The starting design was a helical minibinder of 71 residues, set against holo-[acyl-carrier-protein] synthase from Chlorobiaceae. Nothing here was measured at the bench: every structure and every change in binding was computed.

Target sequence: MVNHCDIGVDIVDIRRIRKSFEKYGDSFLRRVLTEKEISYCKGKKDMMPSVAARFAAKEAISKAVGSGISGGFSWRSVEIDNDEHGKPFMRVLDRSLGIQDSSISLSLSHDGDYAVAFVQIEC

Starting binder: MSRLERLFEAFAEEIRRIAGEIAERKLPMLENVRREIDSPEDAIMVFEAIGGGSEEYEEAAERLRREFLGQ

Computed backbone of the complex, before any changes:
């Protein structure tokens, strides 16, 4: 039985994410985000805080899984979605990671020029 | 060795130079997305994203863009 109990945190400068989007456009979004995530973010008046928060979440889960995963991690191995109350949660798309959605706790926040994501993988 | 393969080798060297001790986390990320990338432009974009938008990665990306894309 393999247990991956850990936490990950990441802080992202929204201005840098905005700069990347200005430079690369939708190509940047598609490399990092799923189509569902892009649609959600584009529904915002300013999508960059939501994009940055999702980027931070993907970095945070990458840190939480560390080097203990036999399969490769990529930004699109997971998807941030929102429940009926608007609460964000993380869905695992790459089954080779061996992690269930139900074992992941996610929290997102942004304020000013920064977005932060905290992820916990429960035993 | 193709131009894209040479670019990835240059990325790996820049990551080792910039990231120092945390290169061990960054290098696997590069390897994991490598198969999905088929153009030098995409490769450079991914390299910048791996750096989280830091100035060191942006400057390295601009040098590599000029070298490999002639811009």
């Amino acid at each position: 039985m393999v247990n991956h109990c850990d936490i990950g945190v990441d802080i992202v400068d929204i201005r840098r994410i905005r700069k990347s989007f200005e430079k690369y456009g939708d190509s940047f979004l598609r490399r990092v985000l799923t189509e569902k995530e892009i649609s959600y973010c584009k529904g915002k008046k300013d999508m960059m805080p939501s994009v940055a928060a999702r980027f931070a979440a993907k970095e945070a889960i990458s840190k939480a899984v560390g080097s203990g995963i036999s399969g490769g991690f990529s930004w699109r191995s997971v998807e941030i979605d929102n429940d009926e109350h608007g609460k964000p949660f993380m869905r695992v798309l790459d089954r080779s990671l061996g992690i269930q959605d139900s074992s992941i706790s996610l929290s997102l926040s942004h304020d000013g020029d920064y977005a932060v994501a905290f992820v916990q993988i429960e035993c | 060795m193709s131009r894209l393969e040479r670019l990835f080798e240059a990325f790996a060297e820049e990551i080792r130079r910039i990231a120092g001790e945390i290169a061990e986390r960054k290098l696997p990320m590069l390897e994991n997305v490598r198969r999905e990338i088929d153009s030098p432009e995409d490769a450079i974009m991914v390299f910048e994203a791996i750096g989280g938008g830091s100035e060191e990665y942006e400057e390295a990306a601009e040098r590599l863009r000029r070298e490999f894309l002639g811009q």

The binder rested mainly on its second and third helices. Its M29, V46, A49 and I50 gathered around the target's W75, while its M45 lay against the target's Y24 and F28. Around this hydrophobic patch, salt bridges reached the target's K19, K23, R31 and E59.

## Variant 1: E48P

The binder's E48, in helix 3, formed a salt bridge with the target's K23, and both touched and hydrogen-bonded to its Y24. With proline there, predicted binding worsened, and the starting design stayed.

No reliable pose emerged. Proline cannot make glutamate's polar contacts and tends to disrupt helices, so either effect could have been responsible.

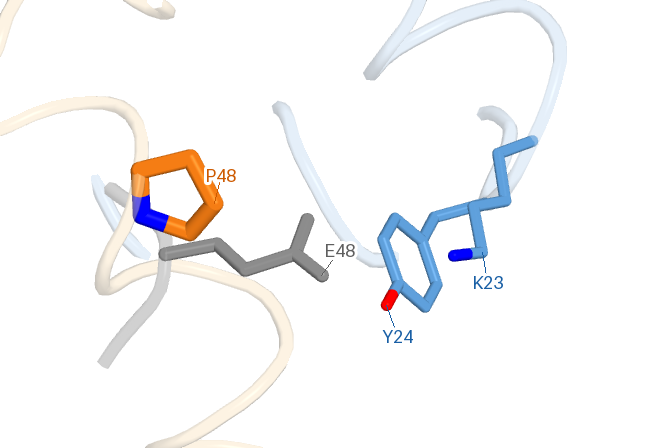
E48P beside target K23 and Y24, with the old side chain gray, the new one orange and target residues blue. The close-ups each come from a single predicted structure, whose polar contacts are dashed; the discussion ignores those that don't recur across predictions.

## Variant 2: A49W

Next along helix 3, the small A49 touched the target's W75. With tryptophan in its place, computed affinity stayed about the same, and the substitution was not kept.

The binder shifted, setting W49 against the target's R16, I17, F28 and F55, while the binder's R25 lost its salt bridge to target E59. The gains and losses may have cancelled.

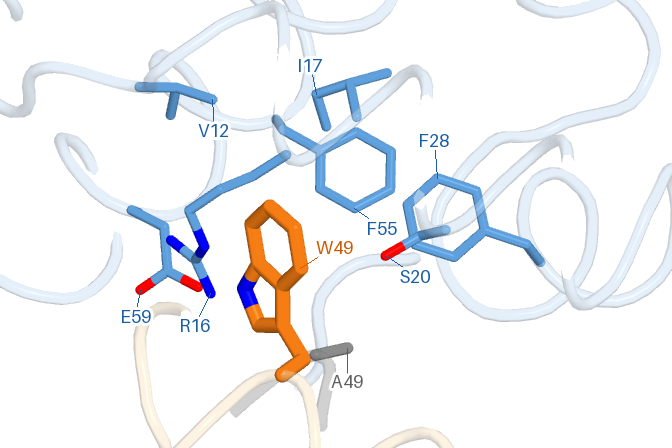
A49W among target residues including R16, I17, F28 and F55.

## Variant 3: P28A

P28 sat in the binder's helix 2, with no lasting contact with the target. The alanine version was predicted to bind more tightly and became the best design so far.

A28 made no lasting contact either, but its neighbour M29 now reached the target's F73 and S74. Removing a proline probably let the helix settle into a better shape.

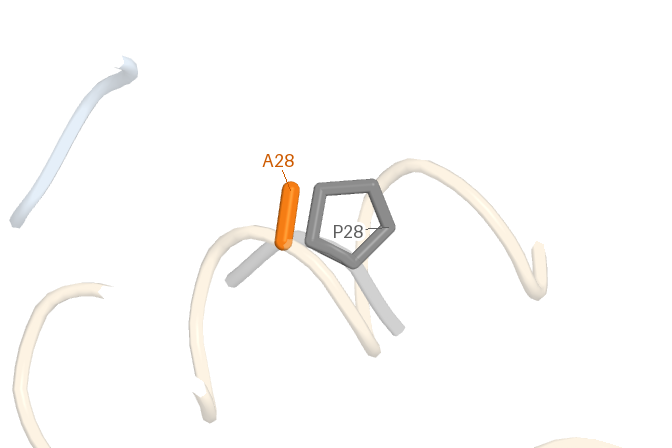
P28A, with no target residue near enough to draw.

## Variant 4: V46A

The binder's V46, in helix 3, rested against the target's R31 and W75. After it was trimmed to alanine, modelled affinity was roughly maintained, and valine stayed.

A46 only grazed those residues, while the binder's I37 came to rest on target R31, perhaps making up the difference.

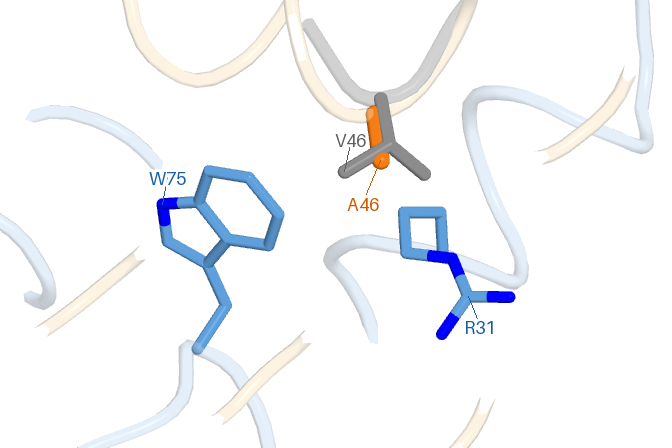
V46A beside target R31 and W75.

## Variant 5: I50R

One turn further along helix 3, I50 leaned on the target's W75. Compared with the best design so far, I50R was predicted to reduce affinity sharply, and it was dropped.

The variant could not be placed on the target with confidence. A long, charged side chain was probably a poor replacement for a compact hydrophobic one in this cluster.

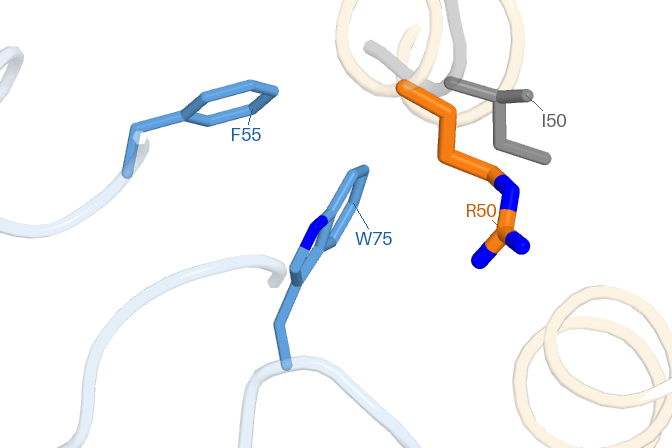
I50R with target F55 and W75.

## Variant 6: E58D

From the binder's helix 4, E58 lay against the target's K19 and formed a salt bridge with it. Swapping in aspartate left a weaker predicted binder, so glutamate stayed.

D58 had no consistent partner, although the binder's G53 gained a backbone hydrogen bond to target R16. Aspartate carries the same charge but is one carbon shorter, which suggests that reach mattered.

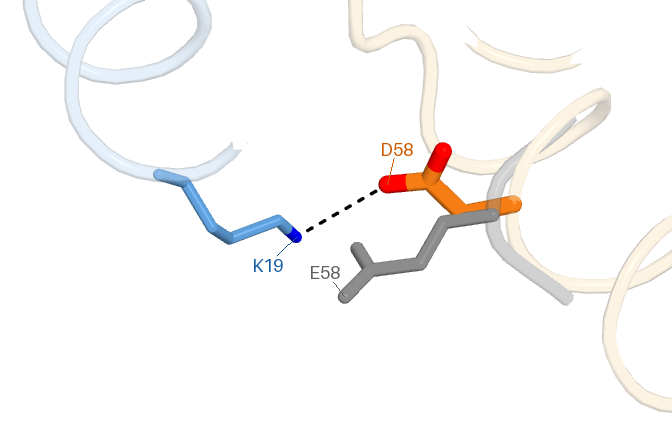
E58D and target K19.

## Variant 7: M45R

M45, in the binder's helix 3, nestled among the target's Y24, S27, F28 and R31. The computed verdict on arginine was much worse binding, and it was set aside.

There was no trustworthy pose to inspect. Methionine is flexible and nonpolar, a good match for aromatic rings, whereas arginine would likely have brought a positive charge close to target R31.

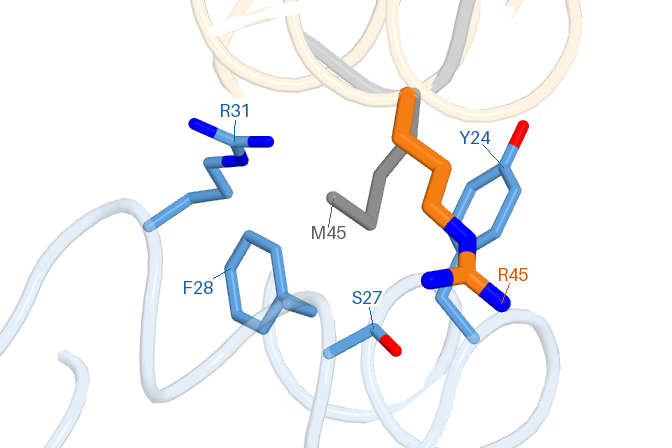
M45R laid onto the earlier design's pose, with target Y24, S27, F28 and R31.

## Variant 8: N32L

The binder's N32, in helix 2, touched a target loop at G72 and F73 and hydrogen-bonded to the F73 backbone. With leucine there, expected affinity fell steeply, so asparagine remained.

The binding pose became uncertain. Leucine is similar in size, but its side chain cannot form hydrogen bonds, making the bond to the loop the likely loss.

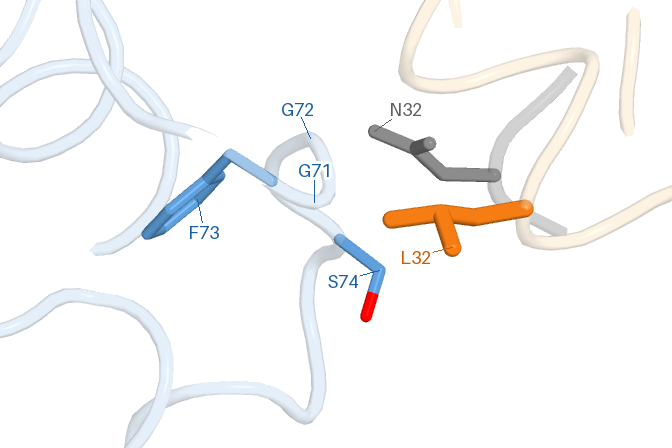
N32L beside target G71, G72, F73 and S74.

## Variant 9: A49R

In the best design so far, A49 touched both F28 and W75 of the target. With arginine at this position, the binder was predicted to hold on more loosely, and the substitution was discarded.

R49 kept both contacts and added target F55. The cost of placing a charge among these aromatic rings probably outweighed the extra packing.

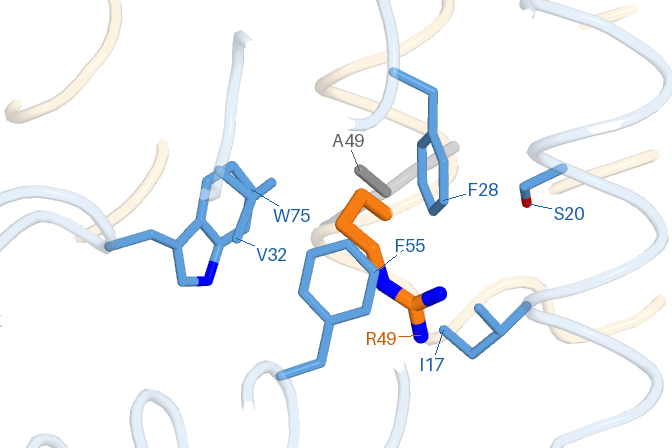
A49R among target residues including F28, F55 and W75.

## Variant 10: A49V

The same alanine, against the target's F28 and W75, was next replaced with valine. Modelled affinity increased, and A49V joined P28A in the best design so far.

V49 touched the target's F28, F55 and W75, just as arginine had. It apparently filled the space without arginine's charge or the bulk of tryptophan, which had shifted the pose.

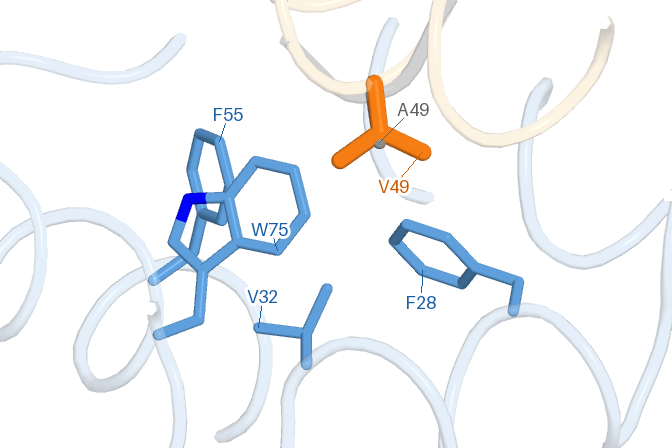
A49V with target F28, V32, F55 and W75.

## Variant 11: M29V

M29 stretched from the binder's helix 2 across the target's F73, S74 and W75. M29V was predicted to reduce affinity and was not carried forward.

Of those three partners, valine retained only W75. Although still hydrophobic, it seemed too short to span the loop.

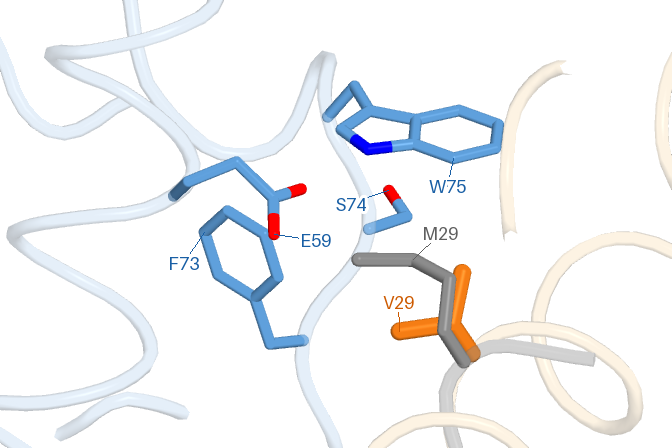
M29V with target E59, F73, S74 and W75.

## Variant 12: V46L

The binder's V46 still sat against the target's R31 and W75. Swapping in leucine gave weaker computed binding, so valine stayed again.

L46 kept W75 but lost R31, while the binder's V33 picked up target S74. Since alanine had been tolerated, this site appeared to accept a smaller side chain more readily than a larger one.

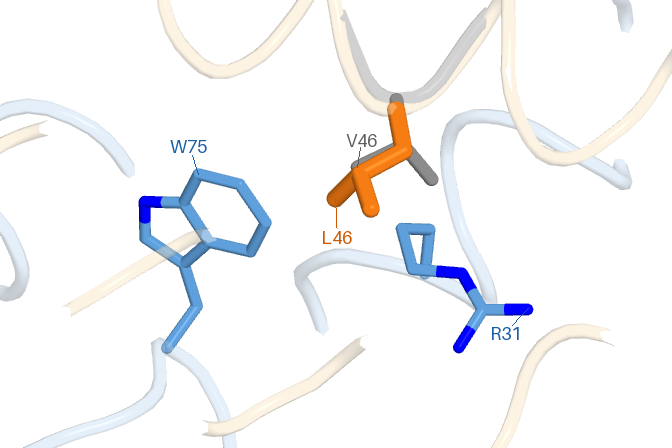
V46L beside target R31 and W75.

## Variant 13: I22D

I22, in the binder's helix 2, had no persistent partner on the target. With aspartate there, predicted binding improved, and I22D was added to the best design so far.

D22 had no persistent partner either, so the contacts did not explain the gain. An effect on the binder's own helix or overall charge was possible.

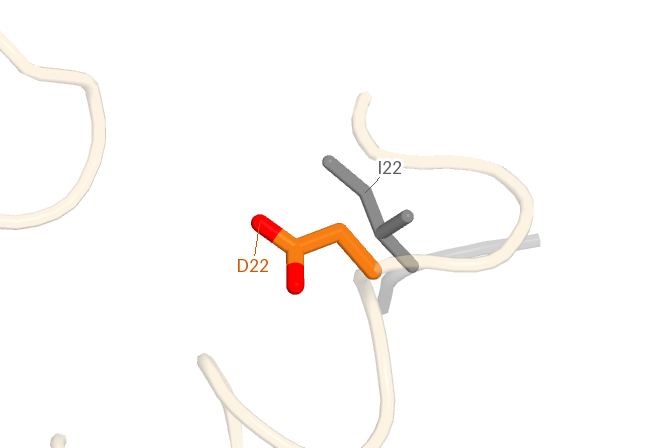
I22D, with no target residue close enough to show.

## Variant 14: R25E

R25, also in helix 2, formed a salt bridge with the target's E59, hydrogen-bonded to its S62 and lay against its positively charged K63. When glutamate reversed the charge, computed affinity decreased, and arginine was retained.

E25 still touched K63, but it lost the salt bridge and hydrogen bond and put a negative charge near E59. Pairing with E59 seemed to matter more than avoiding repulsion from K63.

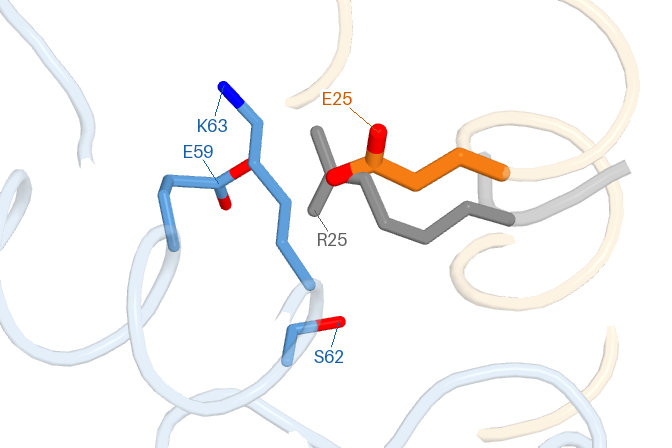
R25E with target E59, S62 and K63.

## Variant 15: I50W

The binder's I50, resting on the target's W75, was exchanged for tryptophan. Modelled affinity fell far below that of the best design so far, which stayed unchanged.

W50 still touched W75, but the binder's V49 lost that contact and its E58 stopped packing against target K19. New hydrogen bonds formed to target G72 and R31, evidently without compensating. The large ring probably crowded the cluster.

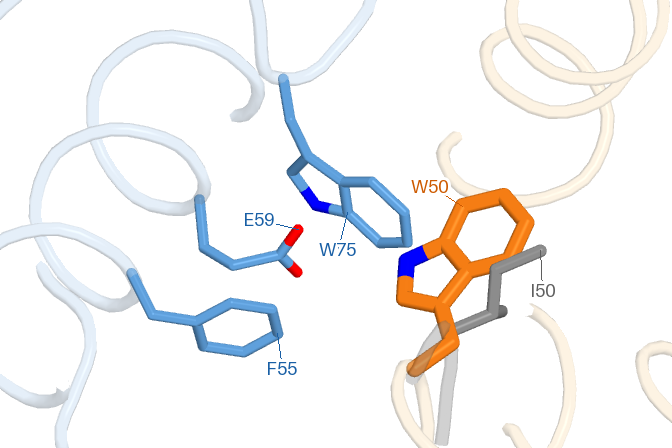
I50W with target F55, E59 and W75.

## Variant 16: I50Y

Tyrosine was also tried in place of I50, against the target's W75. I50Y was predicted to reduce affinity, and isoleucine stayed.

Y50 kept the contact, and the gains elsewhere included a salt bridge from binder K26 to target E59. However, the binder's M45 lost target S27 and F28, and its V46 lost W75. Again, an aromatic ring seemed to unsettle neighbouring packing.

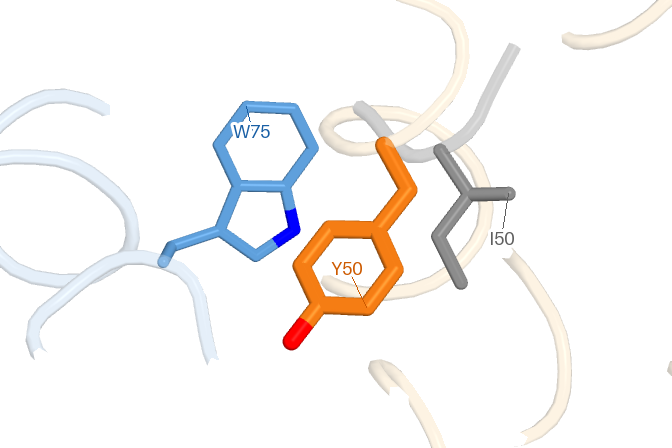
I50Y beside target W75.

## What the target wants

The best design overall carried I22D, P28A and A49V. It was predicted to bind far better than the starting design, with a confidently modelled interface.

Final binder: MSRLERLFEAFAEEIRRIAGEDAERKLAMLENVRREIDSPEDAIMVFEVIGGGSEEYEEAAERLRREFLGQ

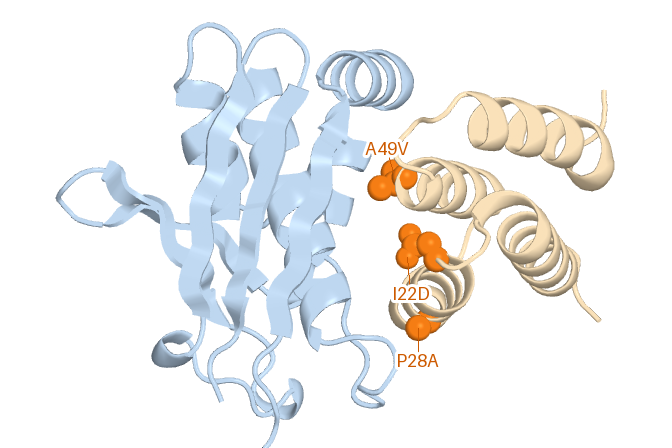
The final complex, with the target pale blue, the binder pale orange and the side chains from I22D, P28A and A49V as orange spheres.

The predictions favored well-fitted hydrophobic side chains against the target's Y24, F28, F55 and W75. On the binder, that meant long, flexible methionines at 29 and 45, valine at 49, isoleucine at 50 and something small, valine or alanine, at 46.

Around that core, they favored polar partners with suitable charge and reach: binder N32 for the target's F73 backbone, R25 for target E59 and E58 for target K19. The binder's E48 paired with target K23 and Y24, and its E36 and D42 with target R31, though those last two acids were never varied. Away from direct contact, binder A28 and D22 were preferred.

The predictions argued against proline at binder positions 28 and 48, arginine at 45, 49 or 50, extra bulk at 46 or 50, shorter side chains at 29 or 58, leucine at 32 and a negative charge at 25.